Shaping a minibinder against hemerythrin

This site on bacterial hemerythrin poses a mixed chemical problem. Hydrophobic side chains lie among asparagines, charged residues and exposed backbone, so a binder has to cover greasy surface while accommodating polar groups that would otherwise bond with water.

The target sequence is: MKIEWTPDLAVGSPAIDDQHKELFHRVDQLLEACNQGKGRDTVGGLLKFLEEYVVTHFGTEEEYMTRFAYPKMAEHQAQHEQFVQSLAPLKEAFAKEGPGLNLVILTNRIIINWLNAHIRNVDKQLGAFLKDKL

The starting 88-residue minibinder is: DQFIEIKEFVLKNKDLEVIEVELKKFLYEIVDELKDEKDREDLKVVIEKFSKEQLKMLVEFVRDMENPKYYKEIFLNALRVIKNENNQ

Modelled complex:
Amino acid sequence: MKIEWTPDLAVGSPAIDDQHKELFHRVDQLLEACNQGKGRDTVGGLLKFLEEYVVTHFGTEEEYMTRFAYPKMAEHQAQHEQFVQSLAPLKEAFAKEGPGLNLVILTNRIIINWLNAHIRNVDKQLGAFLKDKL
Amino acid sequence: DQFIEIKEFVLKNKDLEVIEVELKKFLYEIVDELKDEKDREDLKVVIEKFSKEQLKMLVEFVRDMENPKYYKEIFLNALRVIKNENNQ
């Protein structure tokens, strides 16, 4: 099973691209644990591990946006806030049902689809902006 | 693209029994690409024995999937999770 970052997702900032690679790695770890039938504690730990890195990654992007006065910072931050809020139903489903088919479905819908779209449509603009600043 | 075809079929049809036939064909094709014979055999049994609830969840999953990039990996993961659920 491989949910992996691919070169077509590159945004042109090595720091951001490396963090995107780590995000995909953590999603793959979560799904692989579900795939192996791991219990609530293991899968719950991996979900927390992924969520913590999402917050770290958003912090990195927002620090760059602040440092360089990125013109679209408010729009970009709003998408980060909306994503963090969207994790609530995924965490609720996990709390009620544990690792299972619904967690896999919600991980794809809420996390994988969002990462692909956000990177392609939003982070690439930030990466292009940062190219002349870093 | 196999995923685009099954998604269009699922969006067009509302009869679960009709959808089940085509969804199983789609999933068998993904499973047939696996190199490990035992893995293929195990997952084919999973596909054959979907509960009605599992089938409904997978149909909605097909309808809702917006990014086809990882569809093979995601459906294989779903099948293995169902296998684990069936063995509990």

All structures and outcomes here are computed predictions, untested by experiment. Each round mutates the parent sequence, meaning the best design so far. Target residues are labelled as such, and all others belong to the binder.

Round 1 makes E66->F at a loop glutamate that only grazes target N113. With this mutation in place, predicted binding is far weaker than for the parent sequence. The ring reaches target N113 and A117, but Y70 loses target I112 and N77 stops packing against target L31. The new contacts may not repay those losses or the missing charge.

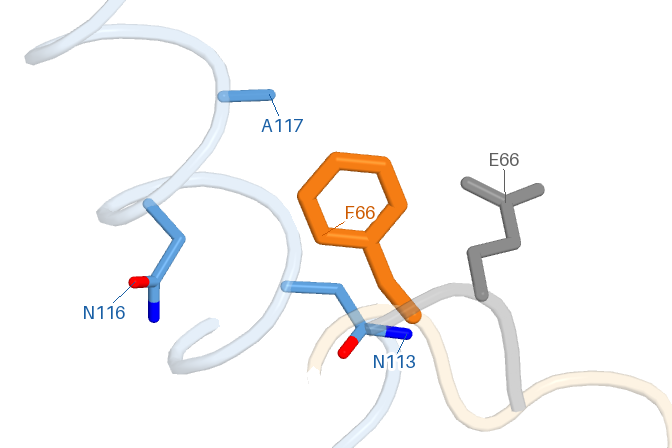
E66->F near target N113, N116 and A117, with the old side chain gray, the new one orange and target residues blue. Dashes in these pictures mark polar contacts in a single prediction; only those that persist from model to model count as bonds in the text.

Round 2 tries V81->T in helix 5, where valine rests against target C34, G100 and V104. Modelled affinity is roughly retained, and the parent sequence stays. Threonine loses target C34 but keeps the others, probably because its branched shape resembles valine's.

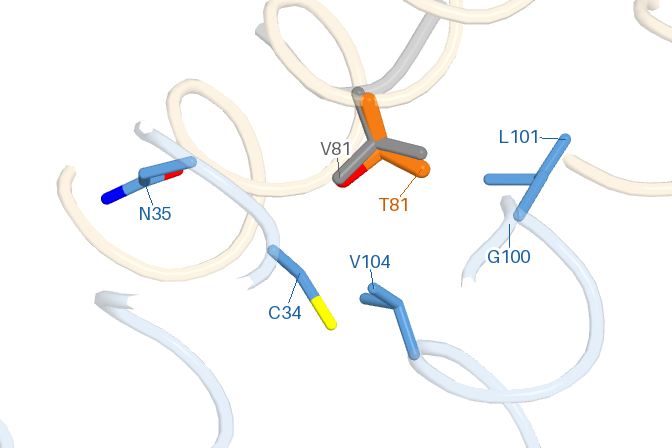
V81->T beside target C34, G100 and V104.

Round 3 makes N84->I, replacing a helix 5 asparagine that hydrogen-bonds to the backbone of target C34 and N35. This form is predicted to grip the target more tightly and becomes the parent sequence. Isoleucine lies against target N35 and G37, while N77 gains a hydrogen bond to target N35. Nonpolar packing may be worth more here than bonds that compete with water.

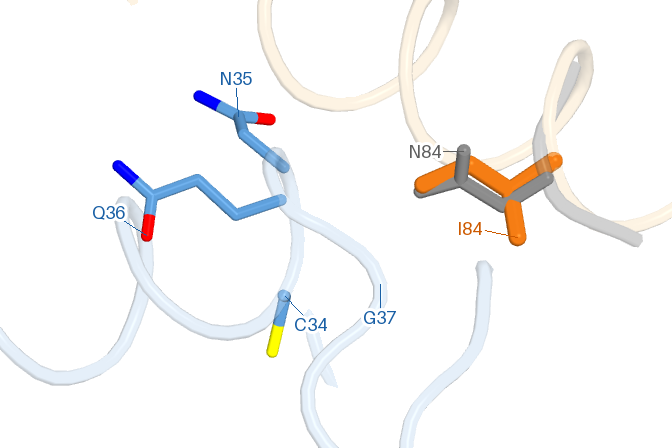
N84->I beside target C34, N35, Q36 and G37.

Round 4 combines M65->Y/R80->N. The loop methionine brushes target N108, and the helix 5 arginine leans on target N35. With both in place, computed binding is weaker, and neither is kept. Y65 meets target N113 and N80 hydrogen-bonds to target N35, but E73 and I74 lose target I3, and Y70 loses target I112. That loosened packing may be the cost, though neither mutation can be singled out.

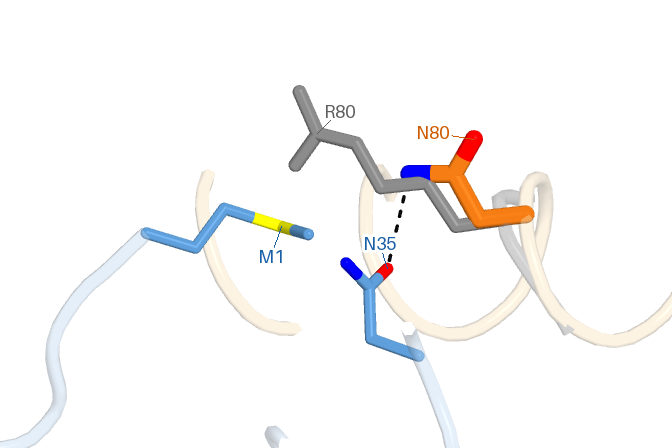
R80->N near target M1 and N35.

Round 5 tries E66->Q at the glutamate skimming target N113. Predicted affinity is diminished, so glutamate stays. Glutamine sits closer against target N113, while N77 loses its bond to target N35. Both replacements at 66 remove a negative charge, which may matter on this arginine-bearing target face, although E66 shows no salt bridge.

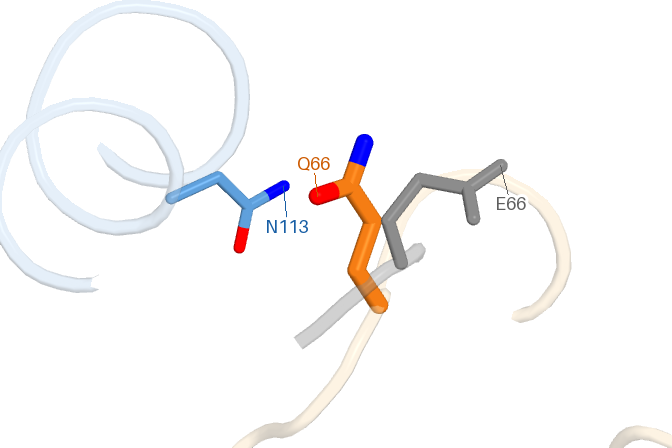
E66->Q beside target N113.

Round 6 makes N77->S in helix 5. The asparagine touches target L31, N35 and V104, hydrogen-bonding to target N35 and the backbone of target L31. The serine form grips more tightly in the model and is carried forward. It keeps only the bond to target N35, suggesting that a smaller residue supplies the useful interaction with less crowding.

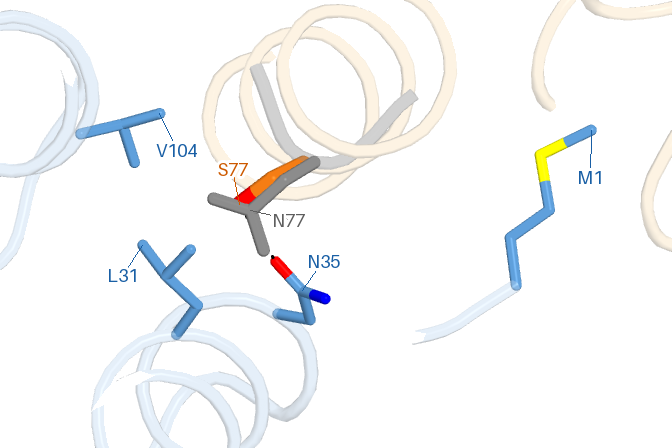
N77->S among target M1, L31, N35 and V104.

Round 7 pairs N67->E/E73->P. The loop asparagine lightly touches target N113 and N116, and the helix 5 glutamate lies along target M1, K2 and I3. With these in place, expected binding is about the same, and the parent sequence stands. Proline keeps the same neighbours, while E67 contacts target N116 and forms a salt bridge with target R120. That bridge may barely repay the cost of shedding water.

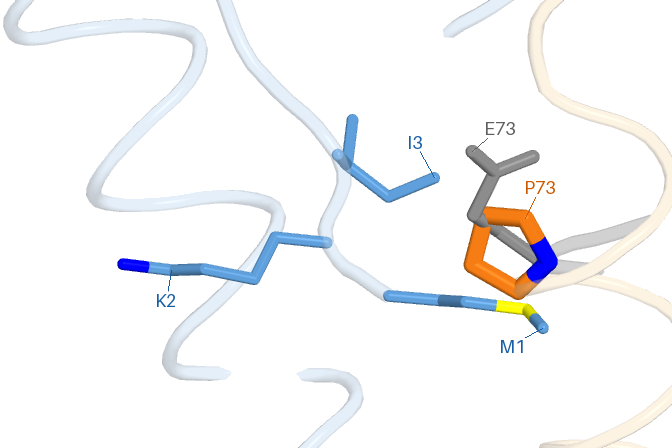
E73->P alongside target M1, K2 and I3.

Round 8 makes I74->V/A78->L in helix 5. Isoleucine contacts target I3, N108 and I112, while alanine scarcely reaches target L101 and V104. Computed affinity falls sharply, and the pair is dropped. L78 now presses on those neighbours, but V81 loses target V104, and V74 keeps only target N108. A gap at 74, crowding at 78, or both could be responsible.

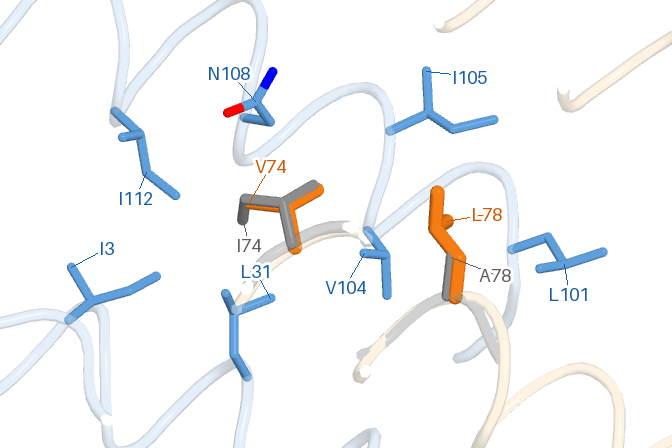
I74->V/A78->L with target I3, L101, V104, N108 and I112.

Round 9 tries S77->A, removing the hydroxyl that bonds to target N35. The alanine form is predicted to grip far less tightly, so serine stays. Alanine makes only glancing contact with target M1, N35 and V104. Small size alone seems insufficient, and the hydrogen bond is the likely missing ingredient.

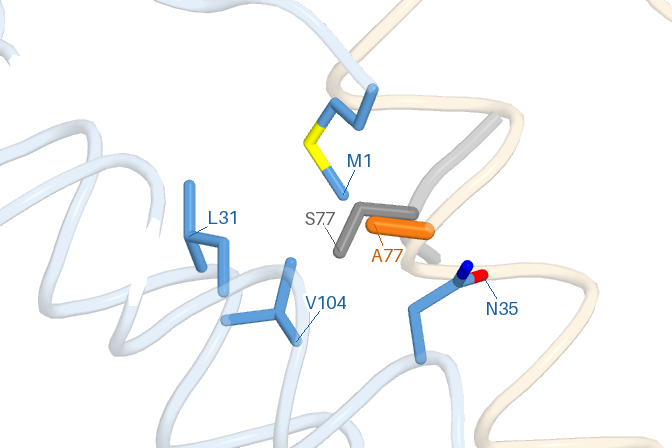
S77->A among target M1, L31, N35 and V104.

Round 10 combines N67->D/R80->W, at residues that respectively graze target N113 and N116 and rest on target N35. With both in place, modelled binding is essentially level, and neither is adopted. The new residues keep the same contacts, so the changes in charge and bulk apparently find little to engage.

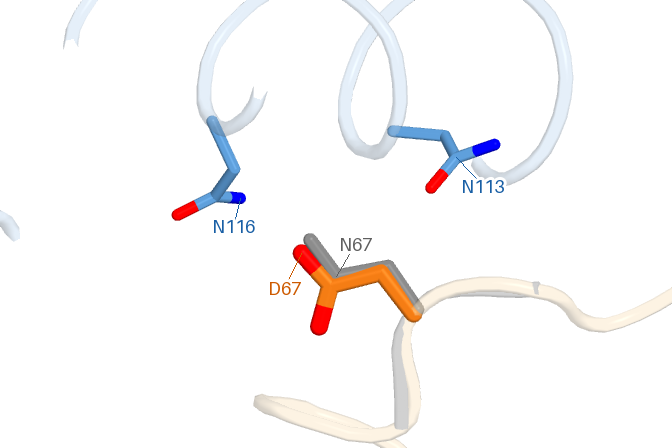
N67->D near target N113 and N116.

Round 11 makes S77->G/E85->L. Serine hydrogen-bonds to target N35, and the helix 5 glutamate to the backbone of target L101. Predicted affinity is greatly diminished, and the pair is discarded. The binder cannot be placed reliably, so its new contacts are unknown. Neither new side chain can hydrogen-bond, and glycine tends to destabilize helices, but these remain possible causes only.

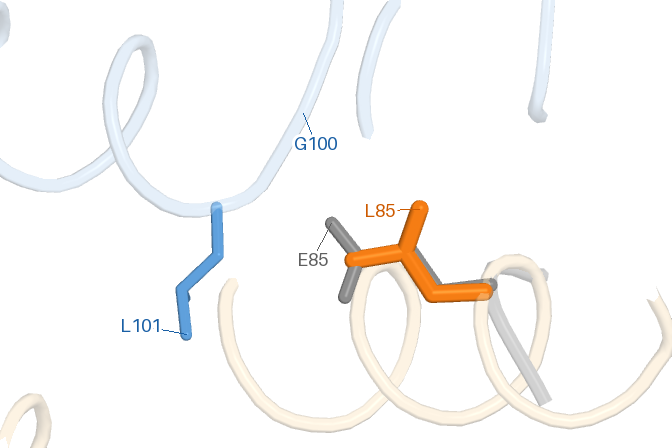
E85->L near target G100 and L101.

Round 12 tries E60->Q at a helix 4 position with no consistent target contact. This form is expected to grip about as tightly, and the parent sequence is unchanged. Glutamine also stays clear of the target. D64 loses its salt bridge to target R109, apparently at little cost.

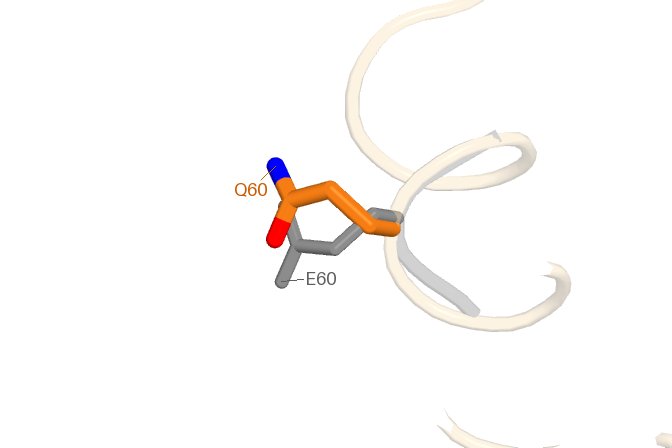
E60->Q, with no target residue close enough to draw.

Round 13 pairs E73->P/I74->L. Glutamate lies along target M1, K2 and I3, and isoleucine against target I3, N108 and I112. With both in place, predicted binding is stronger, and both join the parent sequence. These positions keep their partners, while F61 gains target V104, and D64 packs against target R109 and makes a backbone hydrogen bond with target N113. The binder may seat better overall. Proline brought no clear gain in its earlier pairing, which hints at leucine, but neither mutation is tested alone.

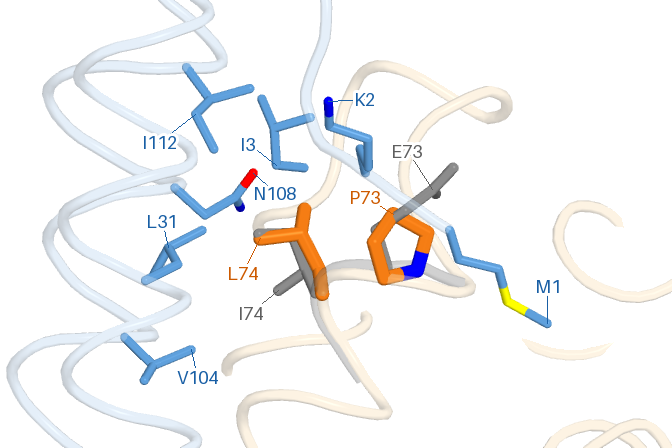
E73->P/I74->L with target M1, K2, I3, N108 and I112.

Round 14 makes L74->Y, where leucine nestles among target I3, N108 and I112. Modelled affinity drops steeply, so leucine stays. Tyrosine trades target N108 for target L31, Y70 loses target I3 and F24, and K69 loses its hydrogen bond to target T6. The large ring probably displaces its neighbours.

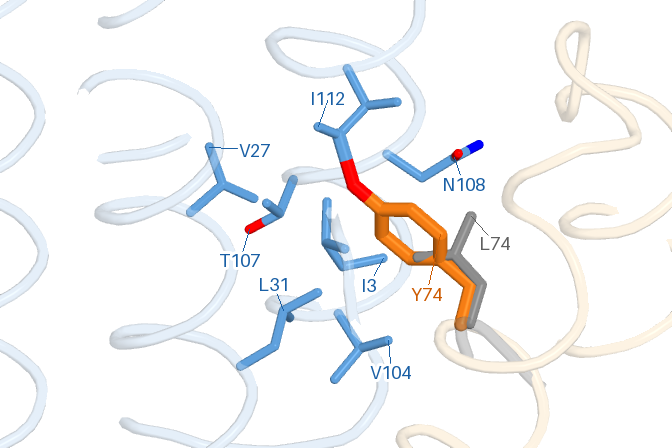
L74->Y among target I3, L31, N108 and I112.

Round 15 tries Q54->Y in helix 4, where glutamine just reaches target L101. The tyrosine form grips about as tightly in the prediction and is not retained. The ring settles on target L101 while V81 loses target V104, possibly an even trade.

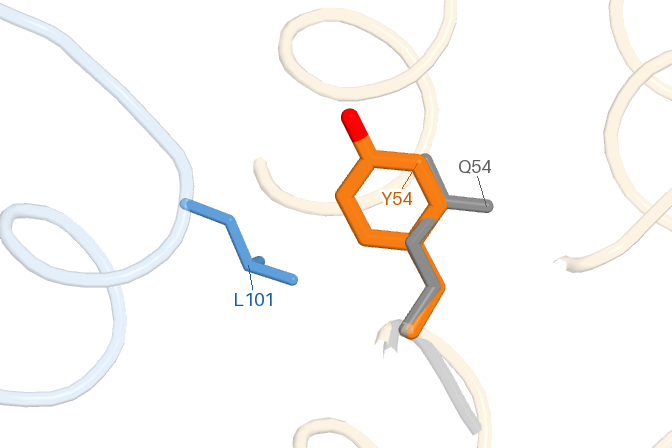
Q54->Y beside target L101.

Round 16 makes M57->Q at a helix 4 methionine covering target L101, N102 and I105. With it in place, computed binding is about the same, and methionine stays. Glutamine still meets target L101 and I105, suggesting that a flexible chain of similar length suffices.

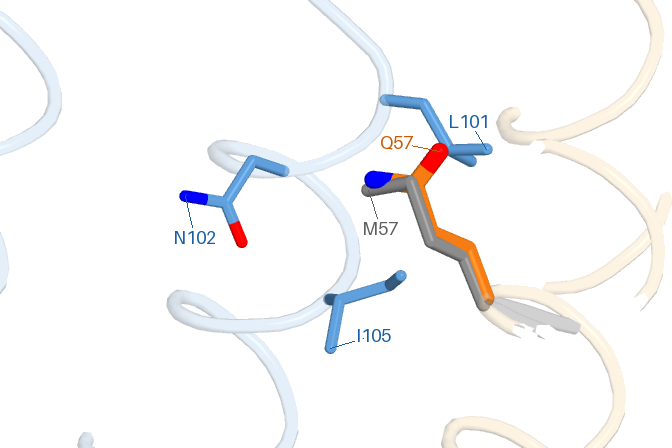
M57->Q beside target L101, N102 and I105.

Round 17 tries V81->F, where valine fits against target C34, G100, L101 and V104. Predicted affinity is much diminished, and valine stays. The ring adds target P99, but I84 loses target G37 and E85 loses its bond to the backbone of target L101. Since threonine is tolerated, excess bulk is the likely problem, perhaps levering this end of the helix away.

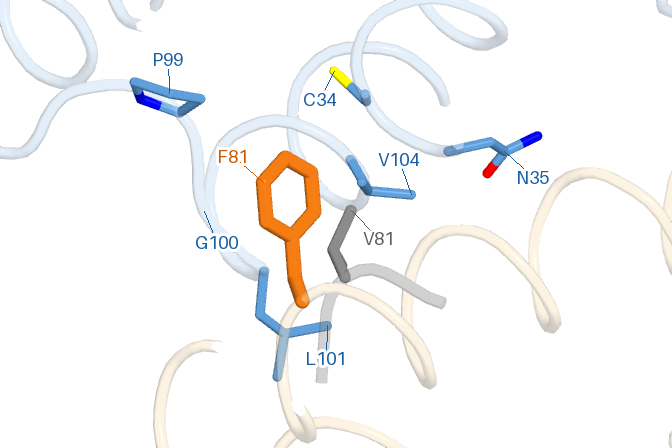
V81->F among target C34, P99, G100, L101 and V104.

The best design carries E73->P/I74->L/N77->S/N84->I. It is predicted to bind far better than the start, with a confidently modelled interface.

Its sequence is: DQFIEIKEFVLKNKDLEVIEVELKKFLYEIVDELKDEKDREDLKVVIEKFSKEQLKMLVEFVRDMENPKYYKPLFLSALRVIKIENNQ

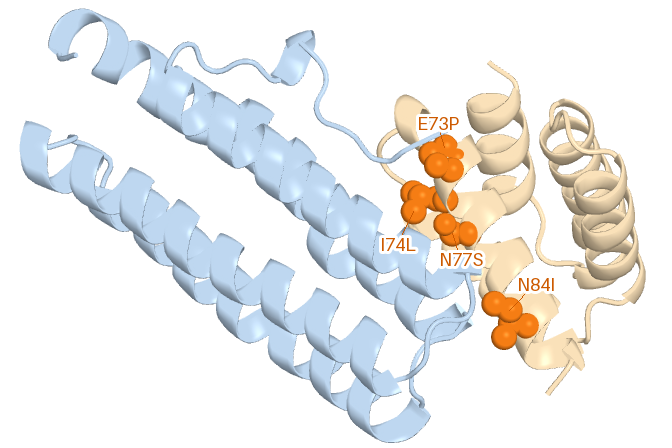
The final complex, with the target pale blue, the binder pale orange and side chains that differ from the start as orange spheres.

The predictions favor an interface carried by closely fitted side chains on helix 5. Y70 and a medium-sized aliphatic residue at 74, best as leucine alongside P73, cover target I3 and I112. Position 77 wants a small hydrogen-bonding partner for target N35, position 81 a compact branched residue near target G100 and V104, and position 84 a hydrophobe such as isoleucine. The best design also keeps E85 bonded to the backbone of target L101, and F61 from helix 4 against target V104, I105 and N108. In the loop, glutamate is preferred at 66.

Positions 54, 57, 60 and 67 appear tolerant of the mutations tried. The predictions argue against aromatic rings at 66, 74 and 81, against removing the hydrogen bond at 77, and against gaining a local contact at the expense of the packing around it.